# Redesigning a minibinder surface around an acidic loop of a cytidylyltransferase

The most distinctive feature of this site is a single acidic side chain: an aspartate in a target loop that reads tyrosine, proline, aspartate, cysteine, glycine. The loop offers a binder one strong negative charge, an aromatic ring beside it and a stretch of exposed backbone. The target is 2-C-methyl-D-erythritol 4-phosphate cytidylyltransferase from Verrucomicrobiota, an enzyme of the methylerythritol phosphate route to isoprenoids. The binder is a minibinder of 75 residues.

Target sequence: MPDAAVILAGGSGSRMRGSVRDKVLEPICGVPAIMRSFGAFVESGRVSRAVFVCRDGAQKNAVGRLAGEFYPDCGVEIVFCGGGARRQDSVLNGLRALGAGEEGLVFIHDGARPLVGAENIVRLSDAARRDGAAVLAARVSDTIKKLSGDAGDLRARILEDLDRPSLWAMQTPQVFRLPEIRAAYEKIASAGADVTDDVAAANAAGIGVSIVENFSPNPKITLPEDIARIEFIISRGAAKNS

Starting design: GERLRATLEYEGEVLESEAEVDRRRDFPQGAVFRFERSPDDLLVLNLFRSGRFVVNRRRNGKREPVEARVRIEPL

In silico complex, binder last:
């Protein structure tokens, strides 16, 4: 059964403020962030193909070299394609690179989430095979309020309560049957619509998605300090196990 | 280096191979075992430093993950 991953590598990294040239290539305890993301899929044994959606040719060449360096002779075929202007465009490009006749599950994952973990990919695979679609998500620990009206005005506002037990923080991977999610994204593209994530795309097509709760840290690298924080998490785990 | 032996059970066949442990720092790969069934049919077992392992089959230039029963032990 040929299941696949679409790994999103592109992005401006503007919130890194020039601290690194390419955040997904930044070493985290000696292993580039995107190689940790890819490695989770390799080590899960649940995919036979990975599509890296890259910003440009330089990023493609770097990712290809690193994959051969860190995961030589693995059982995962590597495919590359270019990204688009929006995340949804990059996802659609990746889904198209898997070929029109391909069936099976597809995992859609942010390359900047290096802590995803092979075990959670296995859990997602099992849930998606059972239910058709699954997403990795976490409960919300803080009280969440909604700011209605002018979001730029932060003074003396009445804040609306949200029912926290009903809220879930979406992460990646998000997993679907390939033909269904590709059709959903094709329809979104033809309609000129916007979606926030792959769950939103699936729901727009009437596809229900099961939640797989993640109890471990799975941050996306968005700010310079995220790299140091992730290195600290990894180092604490290694020290406890040695 | 340390050497390991792997016993792999696949499609009614029991295969054995040996490999050296890769001790390079910051590398996720721990050991790689190769089991040649024929010149065009190779099973590769990747043992990662995490303790996880996967088996893939390389046949006629194609690679695919497979399920197999695996036992790994030190020599």
């Amino acid at each position: 059964m040929p299941d696949a991953a679409v790994i999103l590598a592109g992005g401006s990294g503007s919130r890194m403020r020039g601290s690194v040239r390419d955040k997904v290539l930044e070493p985290i305890c000696g292993v580039p962030a995107i190689m940790r993301s890819f490695g989770a899929f390799v080590e899960s044994g649940r995919v036979s193909r990975a599509v890296f959606v890259c910003r440009d040719g330089a990023q493609k060449n770097a990712v290809g070299r690193l994959a051969g360096e860190f995961y030589p002779d693995c059982g995962v075929e590597i495919v590359f394609c270019g990204g688009g202007a929006r995340r949804q465009d990059s996802v659609l490009n990746g889904l198209r690179a898997l070929g029109a006749g391909e069936e099976g599950l597809v995992f859609i994952h942010d390359g900047a989430r290096p802590l995803v973990g092979a075990e959670n990919i296995v859990r997602l695979s099992d849930a998606a095979r059972r239910d058709g679609a699954a997403v990795l998500a976490a409960r919300v620990s803080d009280t969440i309020k909604k700011l209605s009206g002018d979001a730029g005005d932060l003074r003396a506002r009445i804040l609306e309560d949200l029912d926290r037990p009903s809220l879930w923080a979406m992460q990646t991977p998000q997993v679907f049957r390939l033909p269904e999610i590709r059709a959903a994204y094709e329809k979104i593209a033809s309609a000129g619509a916007d979606v926030t994530d792959d769950v939103a795309a699936a729901n727009a097509a009437g596809i229900g998605v099961s939640i797989v709760e993640n109890f471990s840290p799975n941050p996306k690298i968005t700010l310079p300090e995220d790299i140091a924080r992730i290195e600290f998490i990894i180092s604490r785990g290694a020290a406890k196990n040695s | 280096g340390e050497r390991l032996r792997a016993t792999l059970e696949y499609e009614g066949e029991v295969l054995e191979s040996e490999a050296e442990v890769d001790r390079r720092r910051d590398f996720p790969q721990g050991a790689v075992f190769r089991f040649e069934r024929s010149p065009d049919d190779l099973l590769v077992l990747n043992l990662f430093r995490s303790g996880r392992f996967v088996v893939n089959r390389r046949r006629n230039g194609k690679r695919e993950p497979v399920e197999a029963r695996v036992r790994i032990e030190p020599l």

The aspartate is D73. In the starting model, three binder arginines, R34, R58 and R63, form salt bridges with it. The binder's F27 and P28 cover the target's E69, F70 and Y71, while its F48, S50, R52 and V54 meet a helix end around the target's E43. Structures and gains or losses in binding alike are computed here, not measured. Each variant is compared with the parent, the best design so far, and replaces it only if it scores higher.

## D26P

The first variant replaces the binder's loop residue D26 with proline, and it is inferior to the parent by the score. In the parent, D26 only grazes the target's C29, G30 and V31. With P26 the model no longer places the binder reliably, so there are no new contacts to read, and the slight old ones do not explain the drop. The starting design remains the parent.

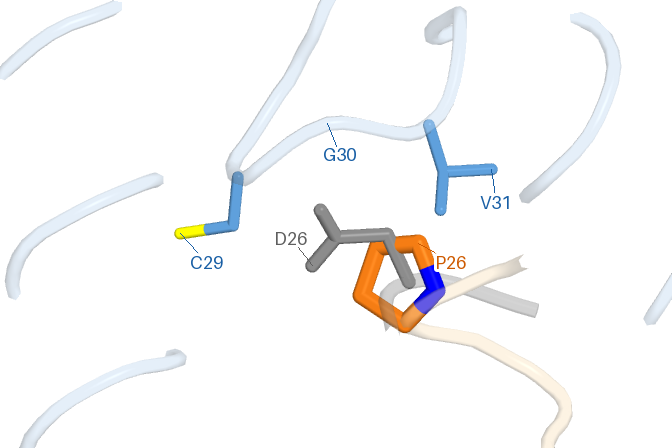
D26P beside target residues C29, G30 and V31, with the old side chain in gray, the new one in orange and the target's residues in blue. The close-ups each come from a single predicted structure, whose polar contacts are dashed; only those that persist from model to model count as bonds in the text.

## R34T + S50I + P65D

This variant changes three binder positions at once: R34 to threonine, S50 to isoleucine and P65 to aspartate. It scores far below the parent, which is kept. The parent's R34 pairs with the target's D73, S50 hydrogen-bonds to E43, and P65 lies against S48. No dependable pose survives the changes. Threonine and isoleucine cannot supply the lost charge and hydrogen bond, which probably contributes, but the three changes cannot be told apart.

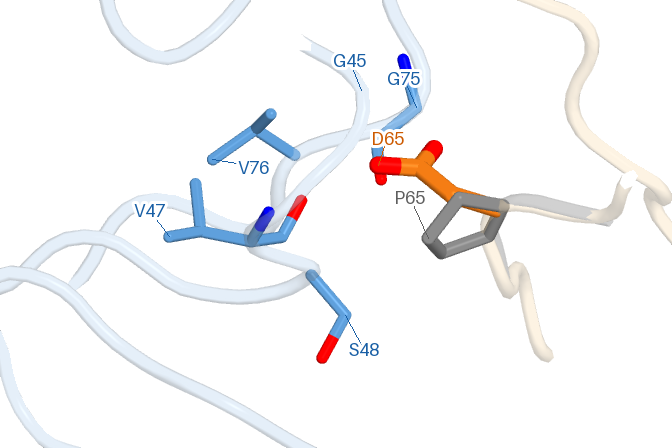
P65D, laid onto the earlier design's pose, near target residues G45, V47, S48, G75 and V76.

## R52P

Here the binder's R52, in strand 5, becomes proline. The variant is far inferior by the score, and the parent stands. R52 reaches the target with its side chain, hydrogen-bonding to the backbone of E43 and resting against E43 and A118. The model finds no reliable pose for P52. Proline's short, nonpolar side chain can make no such hydrogen bond, a likely part of the loss.

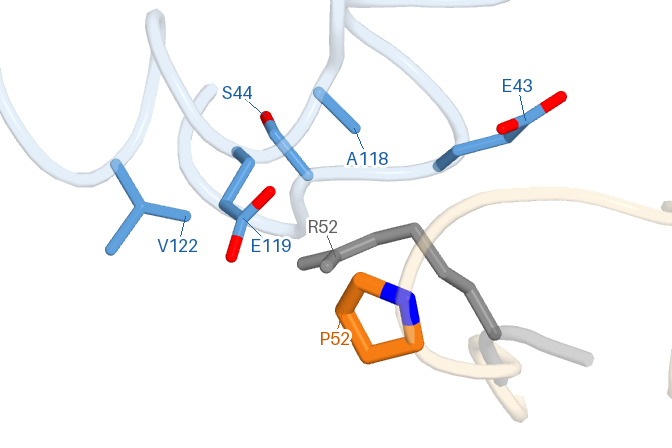
R52P near target residues E43, S44, A118, E119 and V122.

## R34Y

Tyrosine replaces the binder's R34 in strand 3, this time alone. The variant scores level with the parent, so the parent is not replaced. The salt bridge to the target's D73 gives way to a hydrogen bond, and the new ring lies against the same residue. Some contacts fade elsewhere: R52 with A118, V54 with G45 and R63 with G75. Tyrosine's polar hydroxyl and broad ring plausibly make up for the missing charge.

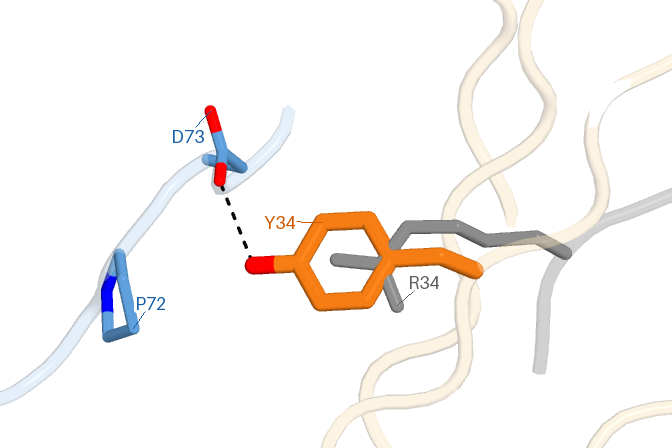
R34Y near target residues P72 and D73.

## S50N

The binder's loop residue S50 becomes asparagine, and the variant is inferior by the score. The parent is retained. N50 still hydrogen-bonds to the target's E43, as S50 does, so that bond alone does not account for the result. The differences lie elsewhere: V54 no longer touches G45, P65 leaves S48, and R63 loses its salt bridge with D73. The larger side chain may disturb the fit around it, though the contacts do not prove this.

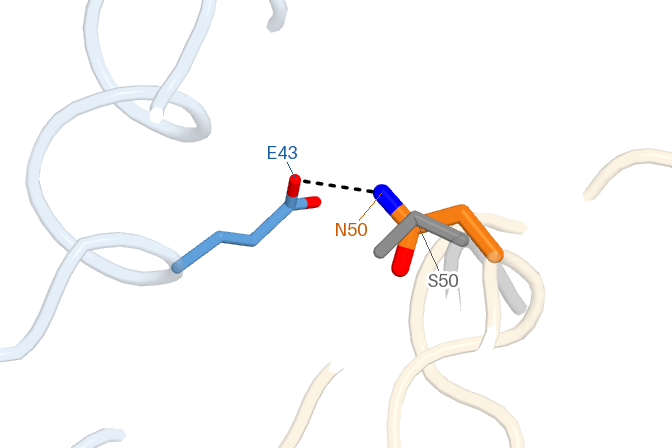
S50N near target residue E43.

## N46D

This change turns the binder's N46, in strand 4, into aspartate. It scores far below the parent, which carries on unchanged. N46 has only light contact with the target's P72, D73 and C74, and the model offers no trustworthy pose for D46. The likely reason is charge: the change puts a second negative side chain beside the target's D73, where like charges repel.

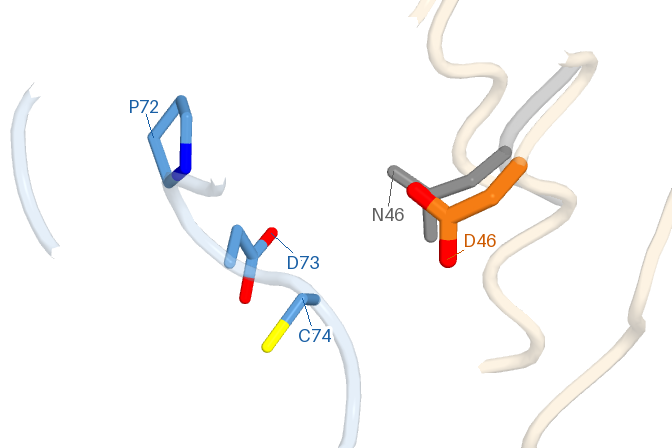
N46D near target residues P72, D73 and C74.

## R63L

Leucine takes the place of the binder's R63 in strand 6. By the score the variant is inferior, and the parent is kept. L63 still rests against the target's D73 and G75, but the salt bridge with D73 is gone. Contacts from F48 to Y71, R52 to A118 and V54 to G45 are lost as well. Leucine has the bulk but not the positive charge, which probably matters next to an aspartate.

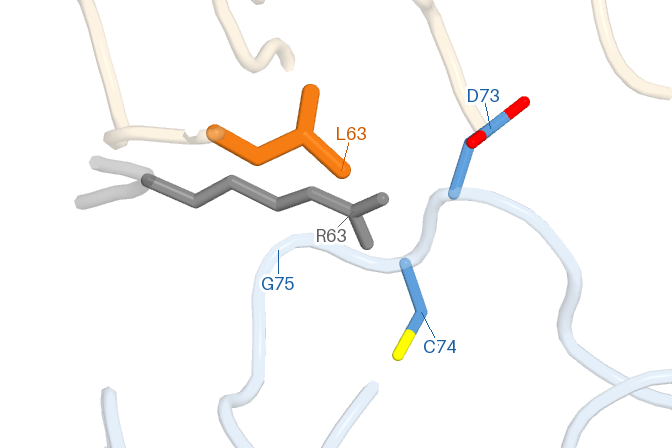
R63L near target residues D73, C74 and G75.

## N56H

Histidine replaces the binder's N56 in strand 5. This variant is far superior by the score and becomes the new parent. N56 touches only the target's G75, whereas H56 covers both C74 and G75. Nearby, R58 adds a hydrogen bond to the backbone of D73. There is a price, since R63 loses its salt bridge with D73 and P65 its contact with S48. The larger, flat ring probably suits this small-residue stretch of the loop by covering more of it.

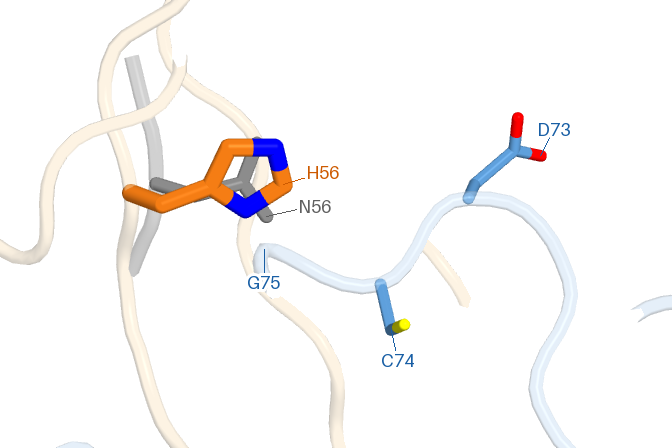
N56H near target residues D73, C74 and G75.

## F27H

With H56 in place, the binder's loop residue F27 is changed to histidine. The variant scores above the parent and replaces it. F27 lies against the target's E69 and F70. H27 keeps the contact with F70 and hydrogen-bonds to the backbone of E69. A ring that is both aromatic and polar can serve the two neighbors at once, which may explain the gain.

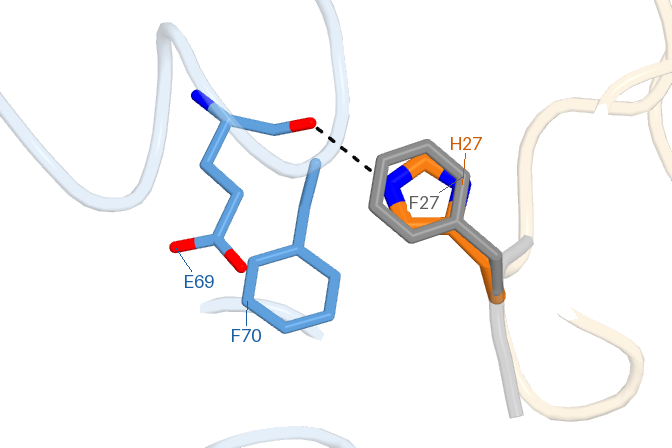
F27H near target residues E69 and F70.

## H27V

The same position now goes from histidine to valine. The variant is inferior by the score, so H27 stays in the parent. V27 still touches the target's F70 but loses the hydrogen bond to the backbone of E69, which a hydrocarbon side chain cannot make. The binder's D26 picks up a contact with G30, evidently not enough to compensate. The loss of polarity is the likeliest reason.

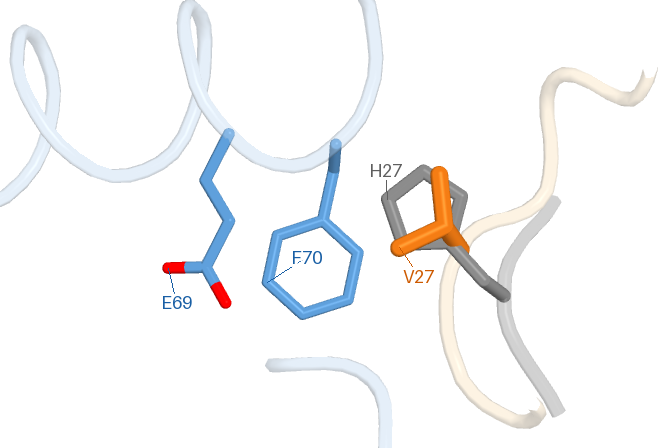
H27V near target residues E69 and F70.

## R25P + Q29M + F53L

Three binder changes arrive together: R25 to proline and Q29 to methionine, both in the loop, and F53 to leucine in strand 5. The variant scores above the parent and takes its place. M29 touches the target's Y71 as well as P72, where Q29 reaches only P72. Positions 25 and 53 have no steady target contact before or after. V54 gains a contact with E43, while R58 loses its hydrogen bond to the backbone of D73. The added hydrophobic contact may help, but nothing here separates it from the other two changes.

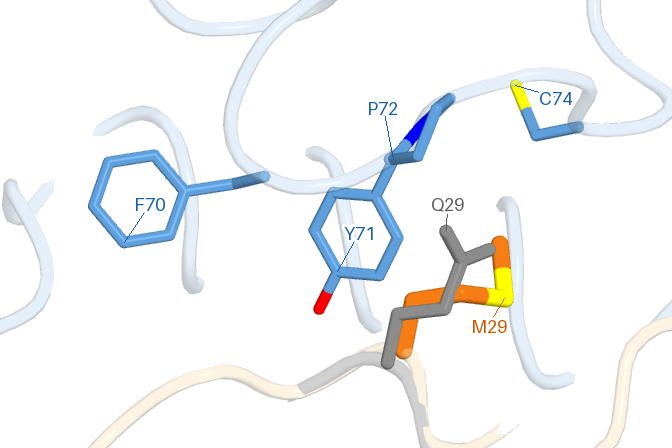
Q29M near target residues F70, Y71, P72 and C74.

## P28L + V44M + R58H

This variant changes the binder's P28 to leucine, V44 to methionine and R58 to histidine. It scores far below the parent, which is retained. L28 still covers the target's F70 and Y71, and its backbone gains a hydrogen bond with that of F70. H58, however, has no steady contact where R58 made a salt bridge with D73, and M44 loses V44's slight touch on D73. H27 also leaves F70, and H56 leaves C74. Losing the arginine's charge pairing is a plausible cause, but the joint change does not isolate it.

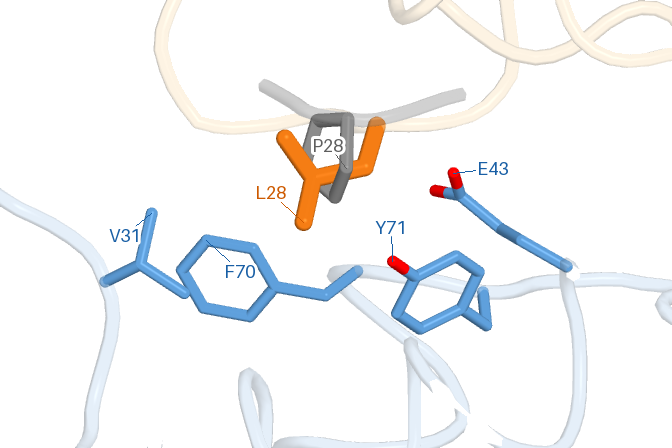
P28L near target residues V31, E43, F70 and Y71.

## P28K

Lysine alone replaces the binder's P28. The result is far inferior by the score, and the parent keeps its proline. K28 still touches the target's Y71 but not F70, and it sits close to the target's R36. Two positive charges in proximity probably repel. Contacts around the acidic loop weaken too: V32 leaves D73, and N46 and R63 lose hydrogen bonds to the backbones of D73 and C74.

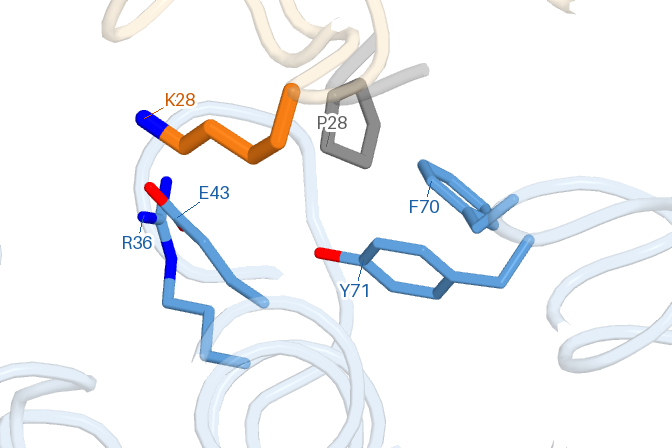
P28K near target residues R36, E43, F70 and Y71.

## D26F

The binder's D26 is changed again, now to phenylalanine. This variant is inferior by the score and is not carried forward. F26 gains local contact, touching the target's C29 as well as G30, yet R58 loses its salt bridge with D73. Extra hydrophobic surface here seems not to repay that lost charge pairing.

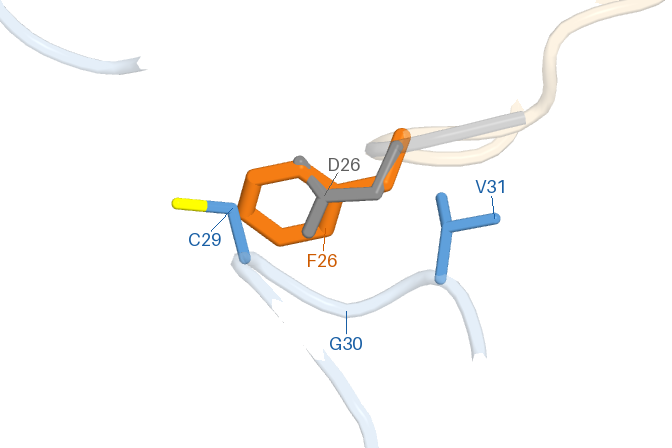
D26F near target residues C29, G30 and V31.

## M29A

Alanine replaces the binder's M29, and the variant scores about the same as the parent, which stays. A29 has no steady contact with the target, so the touches on Y71 and P72 disappear. Around D73's backbone, R58 gains a hydrogen bond while N46 loses one. Alanine is simply too small to replace methionine's contacts, and the level score suggests that those contacts add little.

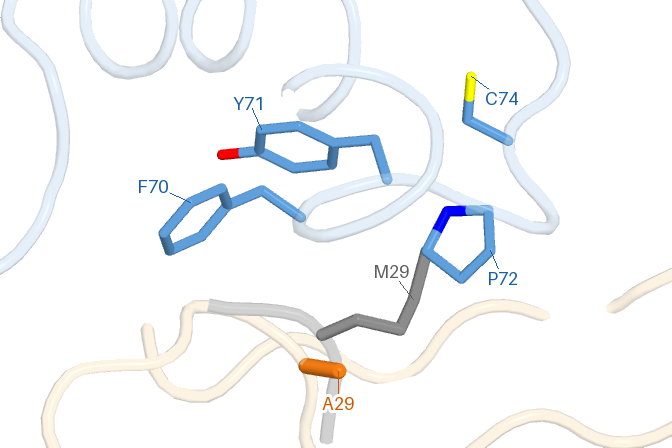
M29A near target residues F70, Y71, P72 and C74.

## H27M + V44R + S50H

Three binder positions change together: H27 to methionine, V44 to arginine and S50 to histidine. The variant scores far below the parent, which remains in place. Some local contacts improve: M27 touches the target's E69 as well as F70, and R44 forms a new salt bridge with D73. Against this, H50 loses the hydrogen bond to E43 and only skims that residue, M29 leaves P72, and V32 leaves D73. The larger residue at 50 may be part of the problem, but the changes cannot be separated.

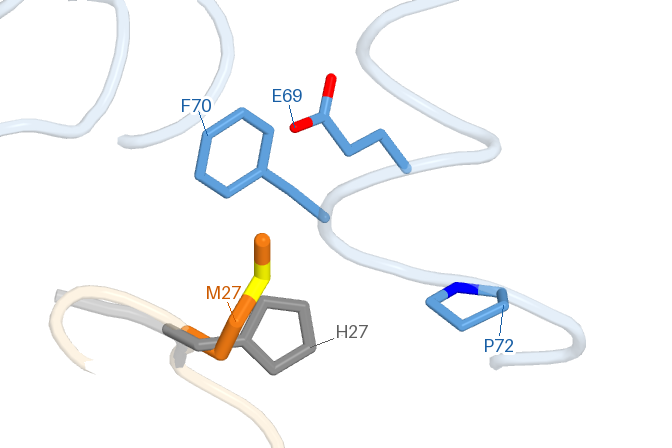
H27M near target residues E69, F70 and P72.

## R58M

The binder's R58 in strand 5 becomes methionine. By the score this variant is inferior, and the parent keeps its arginine. R58 holds a salt bridge with the target's D73, while M58 has no steady contact at all. An uncharged side chain cannot pair with the aspartate, the probable reason for the drop.

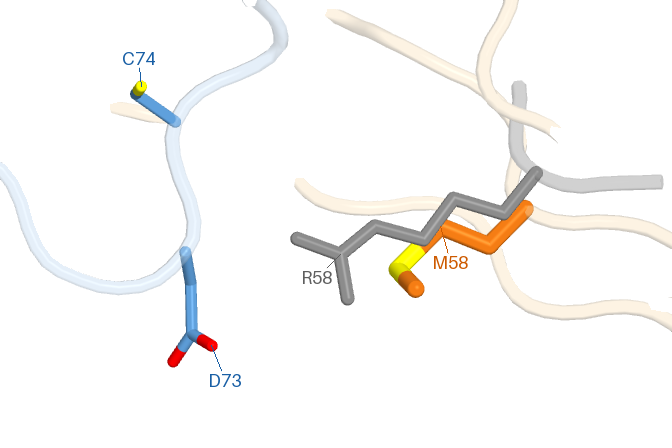
R58M near target residues D73 and C74.

## The final design

The best design is the parent left standing after R58M: the start with R25P, F27H, Q29M, F53L and N56H. It scores far above the start, and its predicted interface is confident.

Final design: GERLRATLEYEGEVLESEAEVDRRPDHPMGAVFRFERSPDDLLVLNLFRSGRLVVHRRRNGKREPVEARVRIEPL

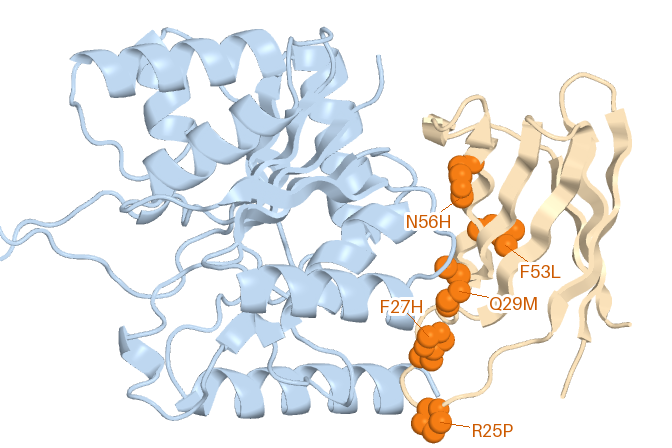
The whole final complex, with the target in pale blue, the binder in pale orange and the side chains that differ from the start as orange spheres.

## What this target wants from a binder

The predictions favor positive charge facing the target's D73. Arginine at binder position 58 is the clearest case, since methionine there scores lower. Arginine also beats leucine at 63, although the far better N56H variant gives up that residue's salt bridge. At 34, tyrosine does as well as arginine, so a polar aromatic can serve. Added negative charge is to be avoided at 46.

Beside this charge, the predictions favor a histidine at 56 to cover C74 and G75. Around F70 and Y71 they favor proline at 28 and disfavor lysine. Histidine at 27 is preferred to phenylalanine or valine, though its hydrogen bond to E69 is absent from the final model. At 26, neither proline nor phenylalanine improves on aspartate. Methionine at 29 appears dispensable.

Near E43, R52 should stay, and a small serine at 50 is favored over asparagine. F48 and V54 also line this region but are never varied, so their importance is untested. The effects of R25P and F53L remain unresolved, as do those of the changes tried at 44 and 65.